# Tuning an antibody Fv against a Formosa lipocalin-like protein

The target was a lipocalin-like domain-containing protein from Formosa, possibly a single domain of it. The site lay mostly on strands, with some helix and loop residues, and mixed aromatic and aliphatic side chains with several glutamates and an arginine.

Target sequence: MKHLFIILIAVICFSCNSDDDGARNTTFHTPTWIQGTWYVQGSTNLSGVKFTTDDFCEIESGTETCYKNIADQSNGYIFVDEDIISDTEYEFELEYEGEPGVEREVEFHFRKISETQMVSIEDGIERVTYTKQ

Starting Fv: VH: DVQLQESGPSLVKPSQTLSLTCSVTGDSISSGDWSWIRKFPGNRLEYMGYVDYDGDTFYNPSLKSRISITRDTSKNQYYLDLNSVTTEDTATYYCANGAFDYWGQGTLVTVSA VL: DIVLTQSPATLSVTPGNSVSLSCRASQSVLDALHWYQQKSHESPRLLIKYADERISGIPSRFSGSGSGTDFTLSINSVETEDFGMYFCQQSFVPPLTFGGGTKLEIK

Structure prediction before any mutation:
Amino acid sequence: MKHLFIILIAVICFSCNSDDDGARNTTFHTPTWIQGTWYVQGSTNLSGVKFTTDDFCEIESGTETCYKNIADQSNGYIFVDEDIISDTEYEFELEYEGEPGVEREVEFHFRKISETQMVSIEDGIERVTYTKQ
Amino acid sequence: DVQLQESGPSLVKPSQTLSLTCSVTGDSISSGDWSWIRKFPGNRLEYMGYVDYDGDTFYNPSLKSRISITRDTSKNQYYLDLNSVTTEDTATYYCANGAFDYWGQGTLVTVSA
Amino acid sequence: DIVLTQSPATLSVTPGNSVSLSCRASQSVLDALHWYQQKSHESPRLLIKYADERISGIPSRFSGSGSGTDFTLSINSVETEDFGMYFCQQSFVPPLTFGGGTKLEIK
């Protein structure tokens, strides 16, 4: 089973933080460039996102909702799947299974523009520009 | 096209077991997940639990020591057993599929001495 | 358990006017929030799933919005058949929970 070597883009070393025990991941391995607080460009109500070393938060009207603790306390019903961790992009899903046999996900995808700007990507299209504080 | 129908007694005495049947037509119960929900006087809804396509169950922790959900795929029926009932278990009981887009009509069960 | 708080408890409206019903979750449920209508002597009817996905056959005057903890069901130009109870429900984590409901009644 060596799909990792066939599909390999250089992900092995950058995302190697977890054990191979099959436990669902509830934490984030954020790239250094994204760490900090980001507000939607032009927003008057302080909407945005925040990243720490191991956490992702959404901000609405200055109030933060952070997902690491929510996932940790979910008894395995909420988990994180990180698809791209790089110097220029960070892509992950928050997954949940509140309905029996139905896993749903919400995707988050960010591309670096500069040290102070990034964009969200939805369905391959740049959507929202964020400014780092 | 999928139809669910609750059946069972409308009156149960305290300390007894409340037992209900949900009959399903228009789909096989072995291909989906099947739930019980109840509505108390005062319009409060409570999710009770489900039985899945593999026959595995989930029960609301508030009921876990008293509830059992089982099925009989040959009859296309699934069942609710609620043990040691009190008057606080008086409610309208609904069966529903896992997506909650098909519901039975509901059956009122009164728990009274 | 995730508590869903619906407001107002009762909403009186003249047919033809528009209304908004609120559901607030005790923690984020992402988009895992669903809306039901229940008229007297009927079973609950699913209207909106996953915050904003209207179920096939539900009139377009019903719409949902929100994410995280704050969700809204909007009814544009209320019709007489719309009066009844409305419930929200979350499917983010077990056990699945319902809000306490909003009664929509004629003014």

All structures and binding effects here were computed with a model, and none was measured. Numbering runs sequentially along each chain, without an antibody scheme. Antibody residues are marked heavy or light, and unmarked residues belong to the target.

The light chain made most of the starting interface. Light L30 and light F92 lay against the hydrophobic surface around target Y96, light D31 and light E53 paired with R104, and light Y50 hydrogen-bonded to E99. Each candidate was built on the best design so far, called the working design, and compared with it.

## 1. Light Y50→L/P94→L

Predicted binding was reduced by light Y50→L/P94→L. In CDR-L2, the tyrosine had rested against Y96 and R104 and hydrogen-bonded to E99, whereas leucine reached only G98 and R104. In CDR-L3, the proline had touched Y77 and G98, but its replacement made no lasting contact.

The pose shifted, and a new salt bridge from light K49 to E99 apparently did not cover the losses. Either change could have been responsible, and neither was kept.

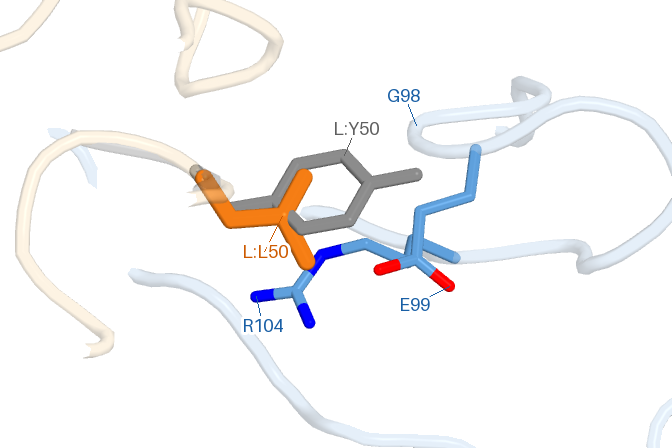
Light Y50→L near target G98, E99 and R104, with the old binder laid onto the new pose, the old side chain gray, the new one orange and target residues blue. The close-ups each come from a single predicted structure, whose polar contacts are dashed; the text goes by what most predictions agree on, which may be fewer bonds.

## 2. Heavy A99→S/light L96→W

Heavy A99→S/light L96→W improved predicted binding and became the working design. The CDR-H3 position only grazed E99 as either alanine or serine. In CDR-L3, leucine had hardly reached G98, while tryptophan lay across G98, E99 and P100.

As the Fv moved, heavy Y50 gained a hydrogen bond to E97 and light S28 a backbone bond to T65, though light S91 and light F92 lost their backbone bonds to G98. The broad indole ring was the likelier source of the gain, but the changes were not tested separately.

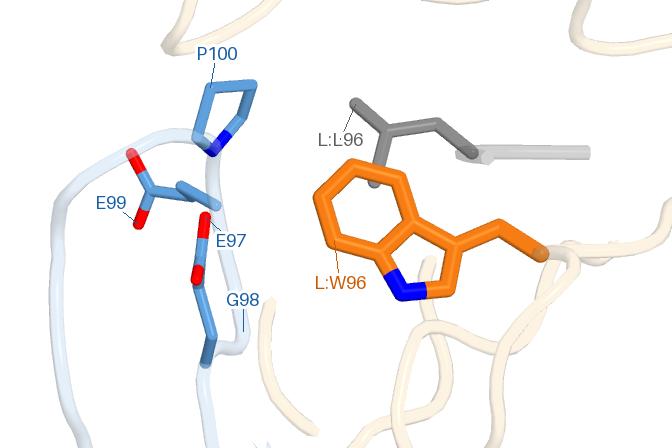
Light L96→W beside target E97, G98, E99 and P100.

## 3. Heavy Y50→M/light Y50→F

The candidate with heavy Y50→M/light Y50→F was expected to be a weaker binder and was dropped. In CDR-H2, methionine gave up the tyrosine's bond to E97 and its contact with P100, merely brushing Y77. In CDR-L2, phenylalanine still met G98, E99 and R104, but it lost Y96 and had no hydroxyl to offer E99. Light W96 also slipped off G98 and E99 in the altered pose. Losing either tyrosine's hydrogen bond could have contributed.

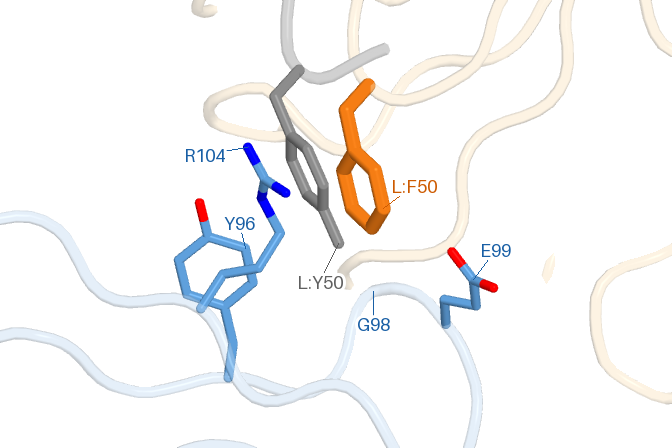
Light Y50→F with target Y96, G98, E99 and R104.

## 4. Heavy D101→E/light W96→R

With heavy D101→E/light W96→R, predicted binding was reduced, so the working design stood. Neither acid at the CDR-H3 position made steady contact. Arginine only skimmed G98, E99 and P100, which tryptophan had covered. Heavy Y50 lost its bond to E97, and the bond from light Y50 moved to the backbone of E99. This suggested that a flat ring suited the spot better than a positive charge, despite the nearby glutamates.

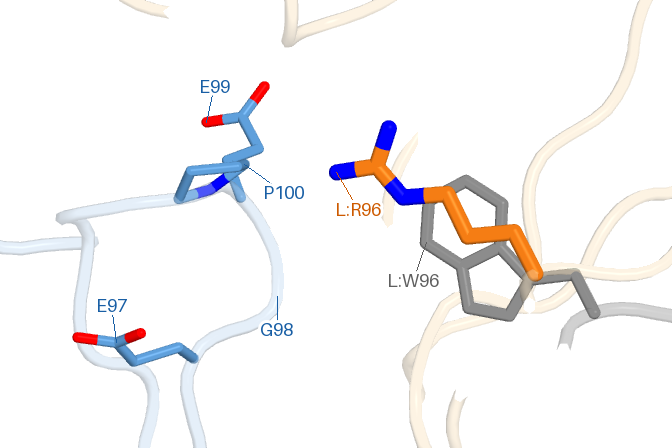
Light W96→R next to target E97, G98, E99 and P100.

## 5. Light L30→R

Light L30→R alone sharply reduced predicted binding and was discarded. This CDR-L1 leucine had nestled among Y67, L94, Y96 and V106. Arginine retained only V106 and formed a salt bridge with E58. Light S28 lost its bonds to T65 and Y67, and light Y50 its bond to E99. The new ion pair seemed a poor trade for hydrophobic packing and the hydrogen bonds around it.

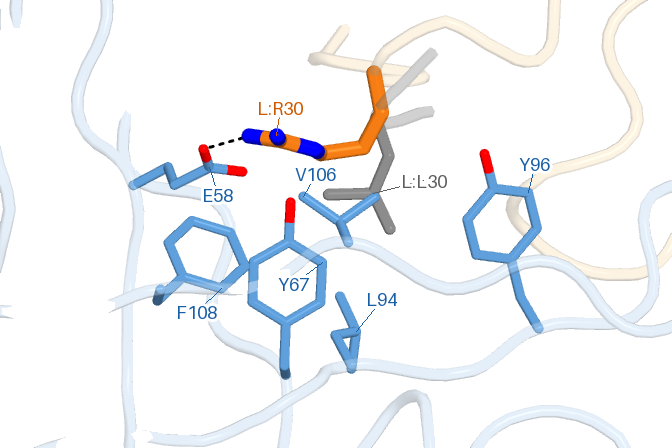
Light L30→R among target E58, Y67, L94, Y96, V106 and F108.

## 6. Light Q27→L/F92→R

Light Q27→L/F92→R was expected to give a much weaker binder and was not kept. The CDR-L1 glutamine had only grazed T65 and I70, while the CDR-L3 phenylalanine had sat against Y67, I70, I78 and Y96. The new Fv could not be placed reliably, leaving no contacts to interpret. Putting a charge against that hydrophobic patch was a plausible but unproven cause.

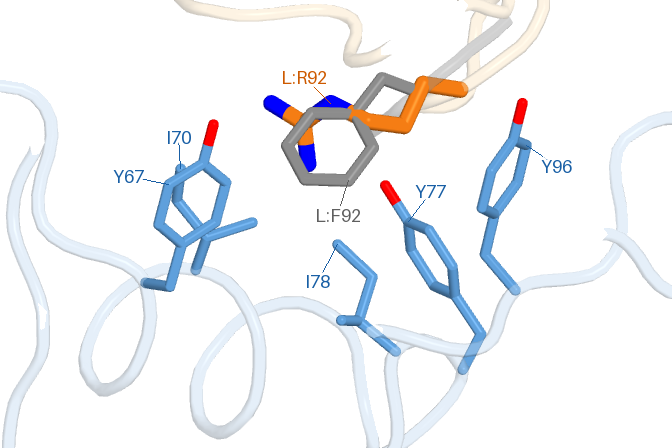
Light F92→R with target Y67, I70, Y77, I78 and Y96.

## 7. Heavy D33→Y/light E53→Q

Predicted binding was essentially unchanged by heavy D33→Y/light E53→Q. In CDR-H1, tyrosine kept the aspartate's contact with P100 and added G101. In CDR-L2, neutral glutamine lost the salt bridge to R104. Both effects may have been small, or they may have cancelled. The working design stayed as it was.

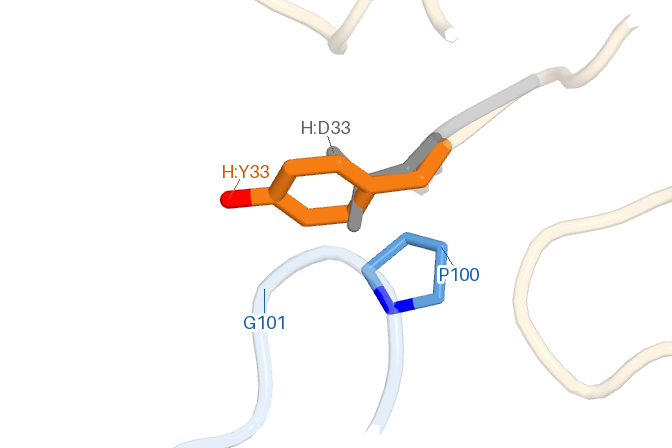
Heavy D33→Y near target P100 and G101, with the old binder overlaid on the new pose.

## 8. Light Y50→S

A large reduction in predicted binding followed light Y50→S, which was set aside. Serine hydrogen-bonded to R104 but replaced neither the tyrosine's packing against Y96, G98, E99 and R104 nor its bond to E99. The pose moved, and light D31 lost its salt bridge to R104. As a lone change, this was good evidence that the tyrosine helped support the modelled interface.

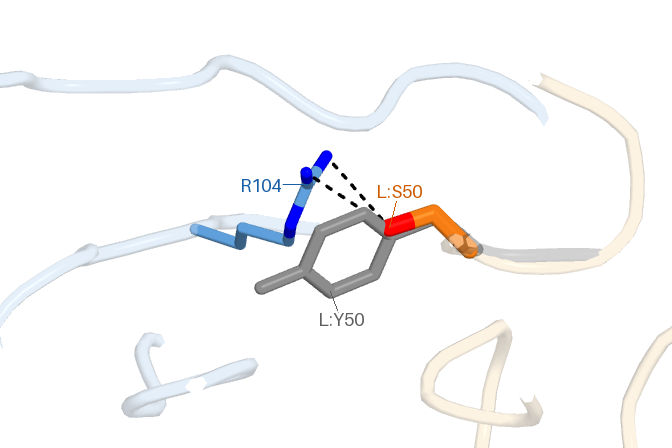
Light Y50→S and target R104, with the old binder superimposed on the new pose.

## 9. Light L30→M/F92→T

Light L30→M/F92→T greatly reduced predicted binding and went no further. Methionine still reached Y67, L94 and Y96, exchanging V106 for I78. Threonine held only I78, giving up the phenylalanine's contacts with Y67, I70 and Y96. The pose shifted, and light S28 left T65. The missing ring looked like the larger loss, although methionine could not be cleared.

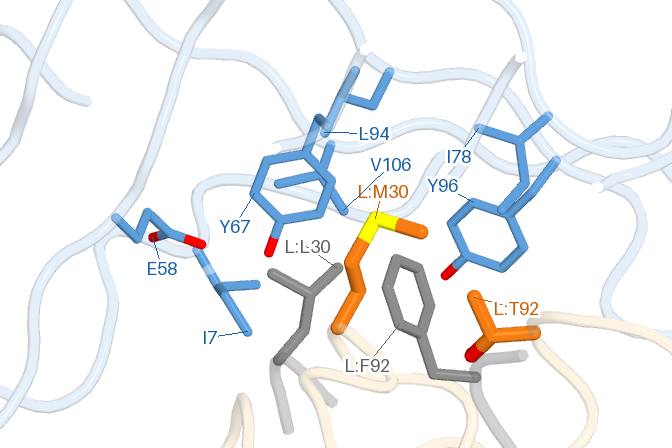
Light L30→M/F92→T amid target Y67, I78, L94, Y96 and V106.

## 10. Heavy D33→A/light A32→G

Heavy D33→A/light A32→G was expected to make a stronger binder, and both changes entered the working design. Heavy A33 touched P100, as the aspartate had. In CDR-L1, light A32 had packed against Y96, while glycine made a backbone hydrogen bond to it. Light W96 picked up E97, and light S28 lost its backbone bond to T65.

Removing the methyl may have let Y96 approach the backbone, and removing the aspartate may have eased repulsion from an acidic stretch of the target. Neither effect was isolated.

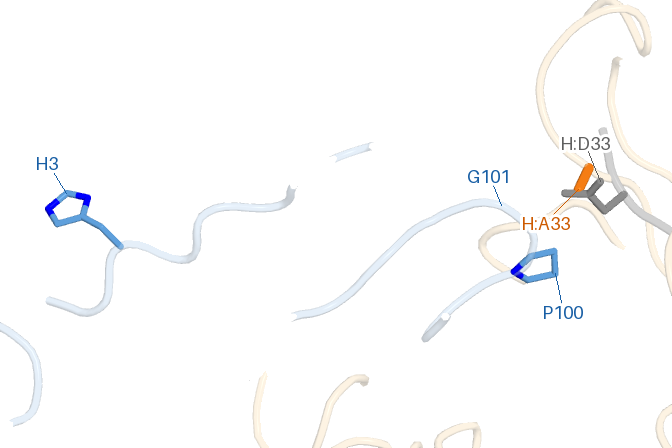
Heavy D33→A with target H3, P100 and G101.

## 11. Light S28→D/F92→Y

Predicted binding was strongly reduced with light S28→D/F92→Y, and the pair was rejected. The CDR-L1 serine had touched T65 and Y67 and hydrogen-bonded to the latter, whereas aspartate touched T65 and I70. The new tyrosine kept I70, I78 and Y96 but also lost Y67. In the shifted pose, light Y50 no longer bonded to E99. The added charge, the added hydroxyl or both may have spoiled the fit around Y67.

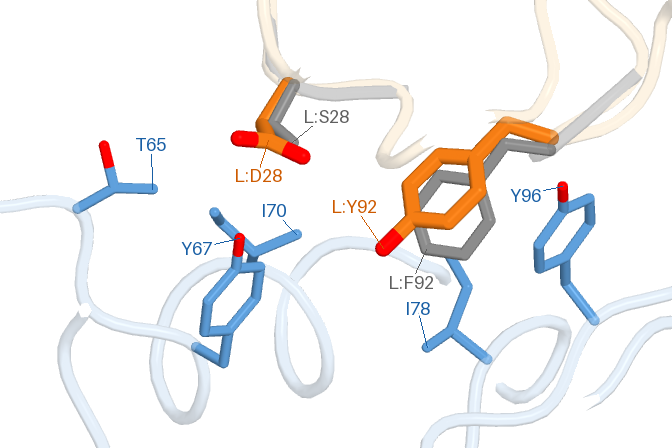
Light S28→D/F92→Y near target T65, Y67, I70, I78 and Y96, with the old binder laid onto the new pose.

## 12. Heavy Y53→M

Heavy Y53→M left predicted binding about the same and was not adopted. Neither residue at this CDR-H2 position made persistent contact with the target, which probably explained the indifference.

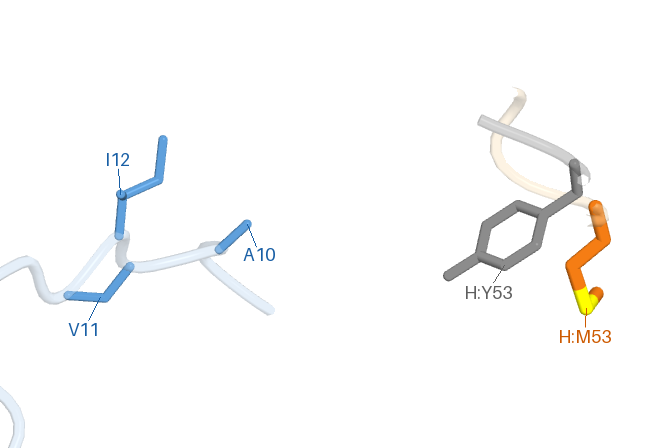
Heavy Y53→M with target A10, V11 and I12.

## 13. Light L30→Y/F92→M

The light L30→Y/F92→M candidate was expected to be a far weaker binder and was discarded. Tyrosine met E58, V106 and F108, abandoning the leucine's contacts with Y67, L94 and Y96. Methionine kept most of the phenylalanine's partners but missed I70, and light Y50 again lost its bond to E99. Tyrosine may have been too bulky for the leucine's niche, while flexible methionine may have been a poor substitute for a ring.

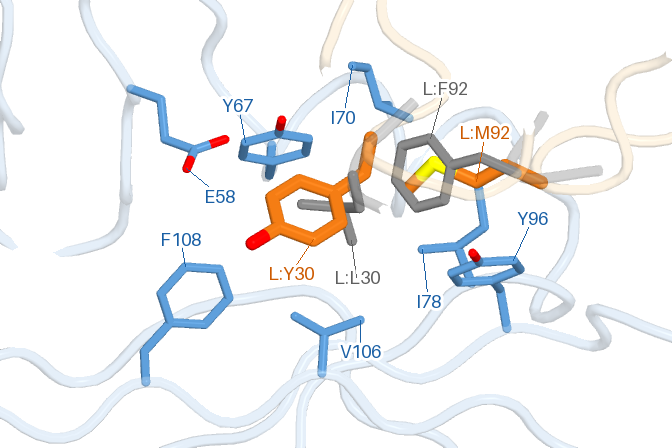
Light L30→Y/F92→M among target E58, Y67, I70, I78, Y96, V106 and F108.

## 14. Light L30→V

After light L30→V, predicted binding was effectively unchanged. Valine lost L94 but held Y67, Y96 and V106, suggesting that a compact aliphatic side chain was enough and that the L94 contact was dispensable. The working design kept leucine.

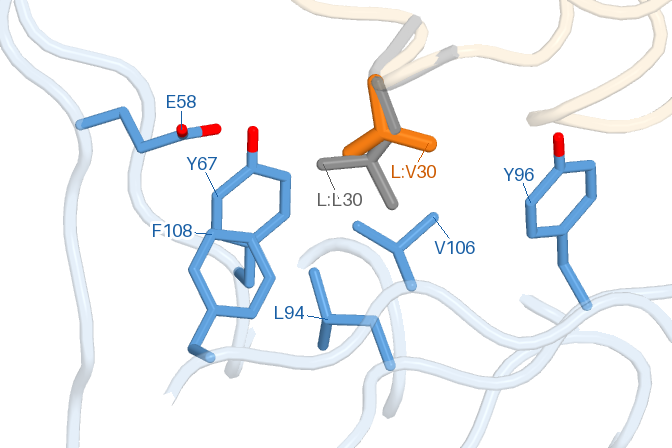
Light L30→V beside target Y67, L94, Y96 and V106.

## 15. Heavy D56→S/F100→Y

Heavy D56→S/F100→Y made no clear difference to predicted binding and was not carried forward. In CDR-H2, serine lost the aspartate's hydrogen bond to target S15, outside the main site. In CDR-H3, tyrosine lay against P100 as phenylalanine had. Light H34 gained a bond to the G98 backbone while light W96 lost E99, so small gains and losses may have balanced.

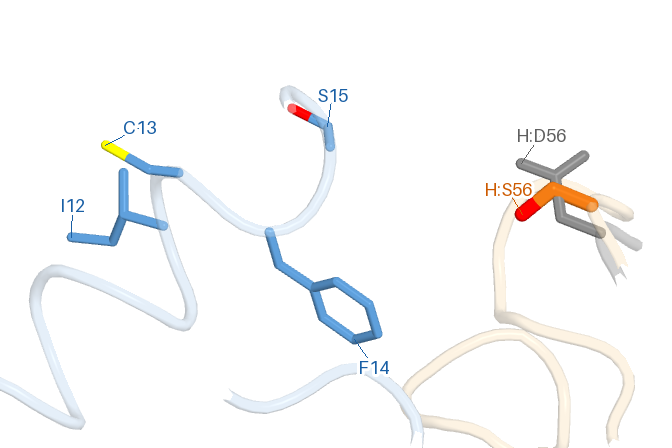
Heavy D56→S near target I12, C13, F14 and S15.

## 16. Light P94→R

Predicted binding was improved by light P94→R, which joined the working design. Arginine preserved the CDR-L3 proline's contact with Y77 and added a salt bridge to E97. Light S28 regained its backbone bond to T65, although heavy Y50 and light W96 let go of E97 and heavy F100 left P100. This arginine added an ion pair while keeping the position's existing packing, which probably explained why it helped.

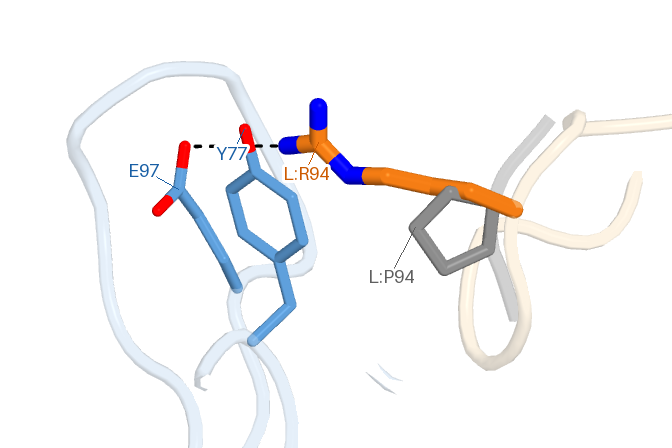
Light P94→R with target Y77 and E97.

## The final design

Candidate 16 was the best overall, carrying heavy D33→A/A99→S and light A32→G/P94→R/L96→W. Its interface was modelled with confidence, and it was expected to be a much stronger binder than the starting Fv.

Final Fv: VH: DVQLQESGPSLVKPSQTLSLTCSVTGDSISSGAWSWIRKFPGNRLEYMGYVDYDGDTFYNPSLKSRISITRDTSKNQYYLDLNSVTTEDTATYYCANGSFDYWGQGTLVTVSA VL: DIVLTQSPATLSVTPGNSVSLSCRASQSVLDGLHWYQQKSHESPRLLIKYADERISGIPSRFSGSGSGTDFTLSINSVETEDFGMYFCQQSFVRPWTFGGGTKLEIK

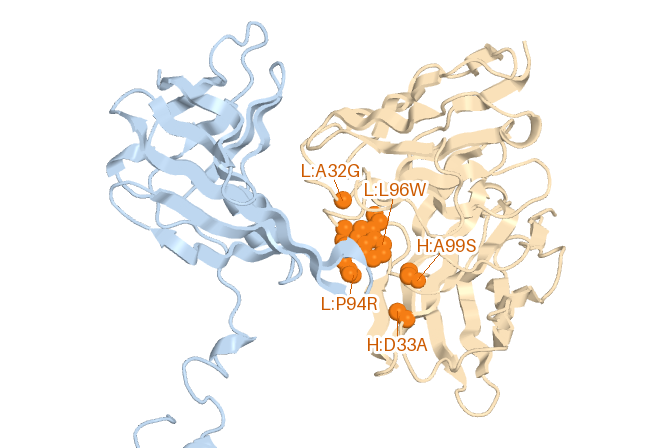
The whole final complex, with the target pale blue, the binder pale orange and side chains that differ from the start as orange spheres.

## What this target wants from a binder

The predictions favored an interface carried by the light chain, with hydrophobic cover around target Y67 and Y96. Light position 30 suited a compact aliphatic residue, leucine or valine. Light 92 did best as phenylalanine: every replacement came with a large predicted loss, though always alongside another change. Light 50 did best as tyrosine, with its ring against Y96 and R104 and its hydroxyl bonded to E99.

Along target E97 to P100, the predictions favored arginine at light 94 and a broad tryptophan ring at light 96. Small residues at light 32 and heavy 33 were favored as a pair. Of these gains, only the arginine's was shown in isolation. Polar contacts completed the final interface, including light S28 with T65 and Y67, light D31 with Y96 and R104, and the framework residue light T69 with E60. The changes tried at heavy 53, 56 and 100 and light 53 appeared to be tolerated.

The predictions disfavored charge or extra bulk at the hydrophobic patch, shrinking the contacting light-chain aromatics, and gaining a salt bridge at the cost of the packing that the same position already provided.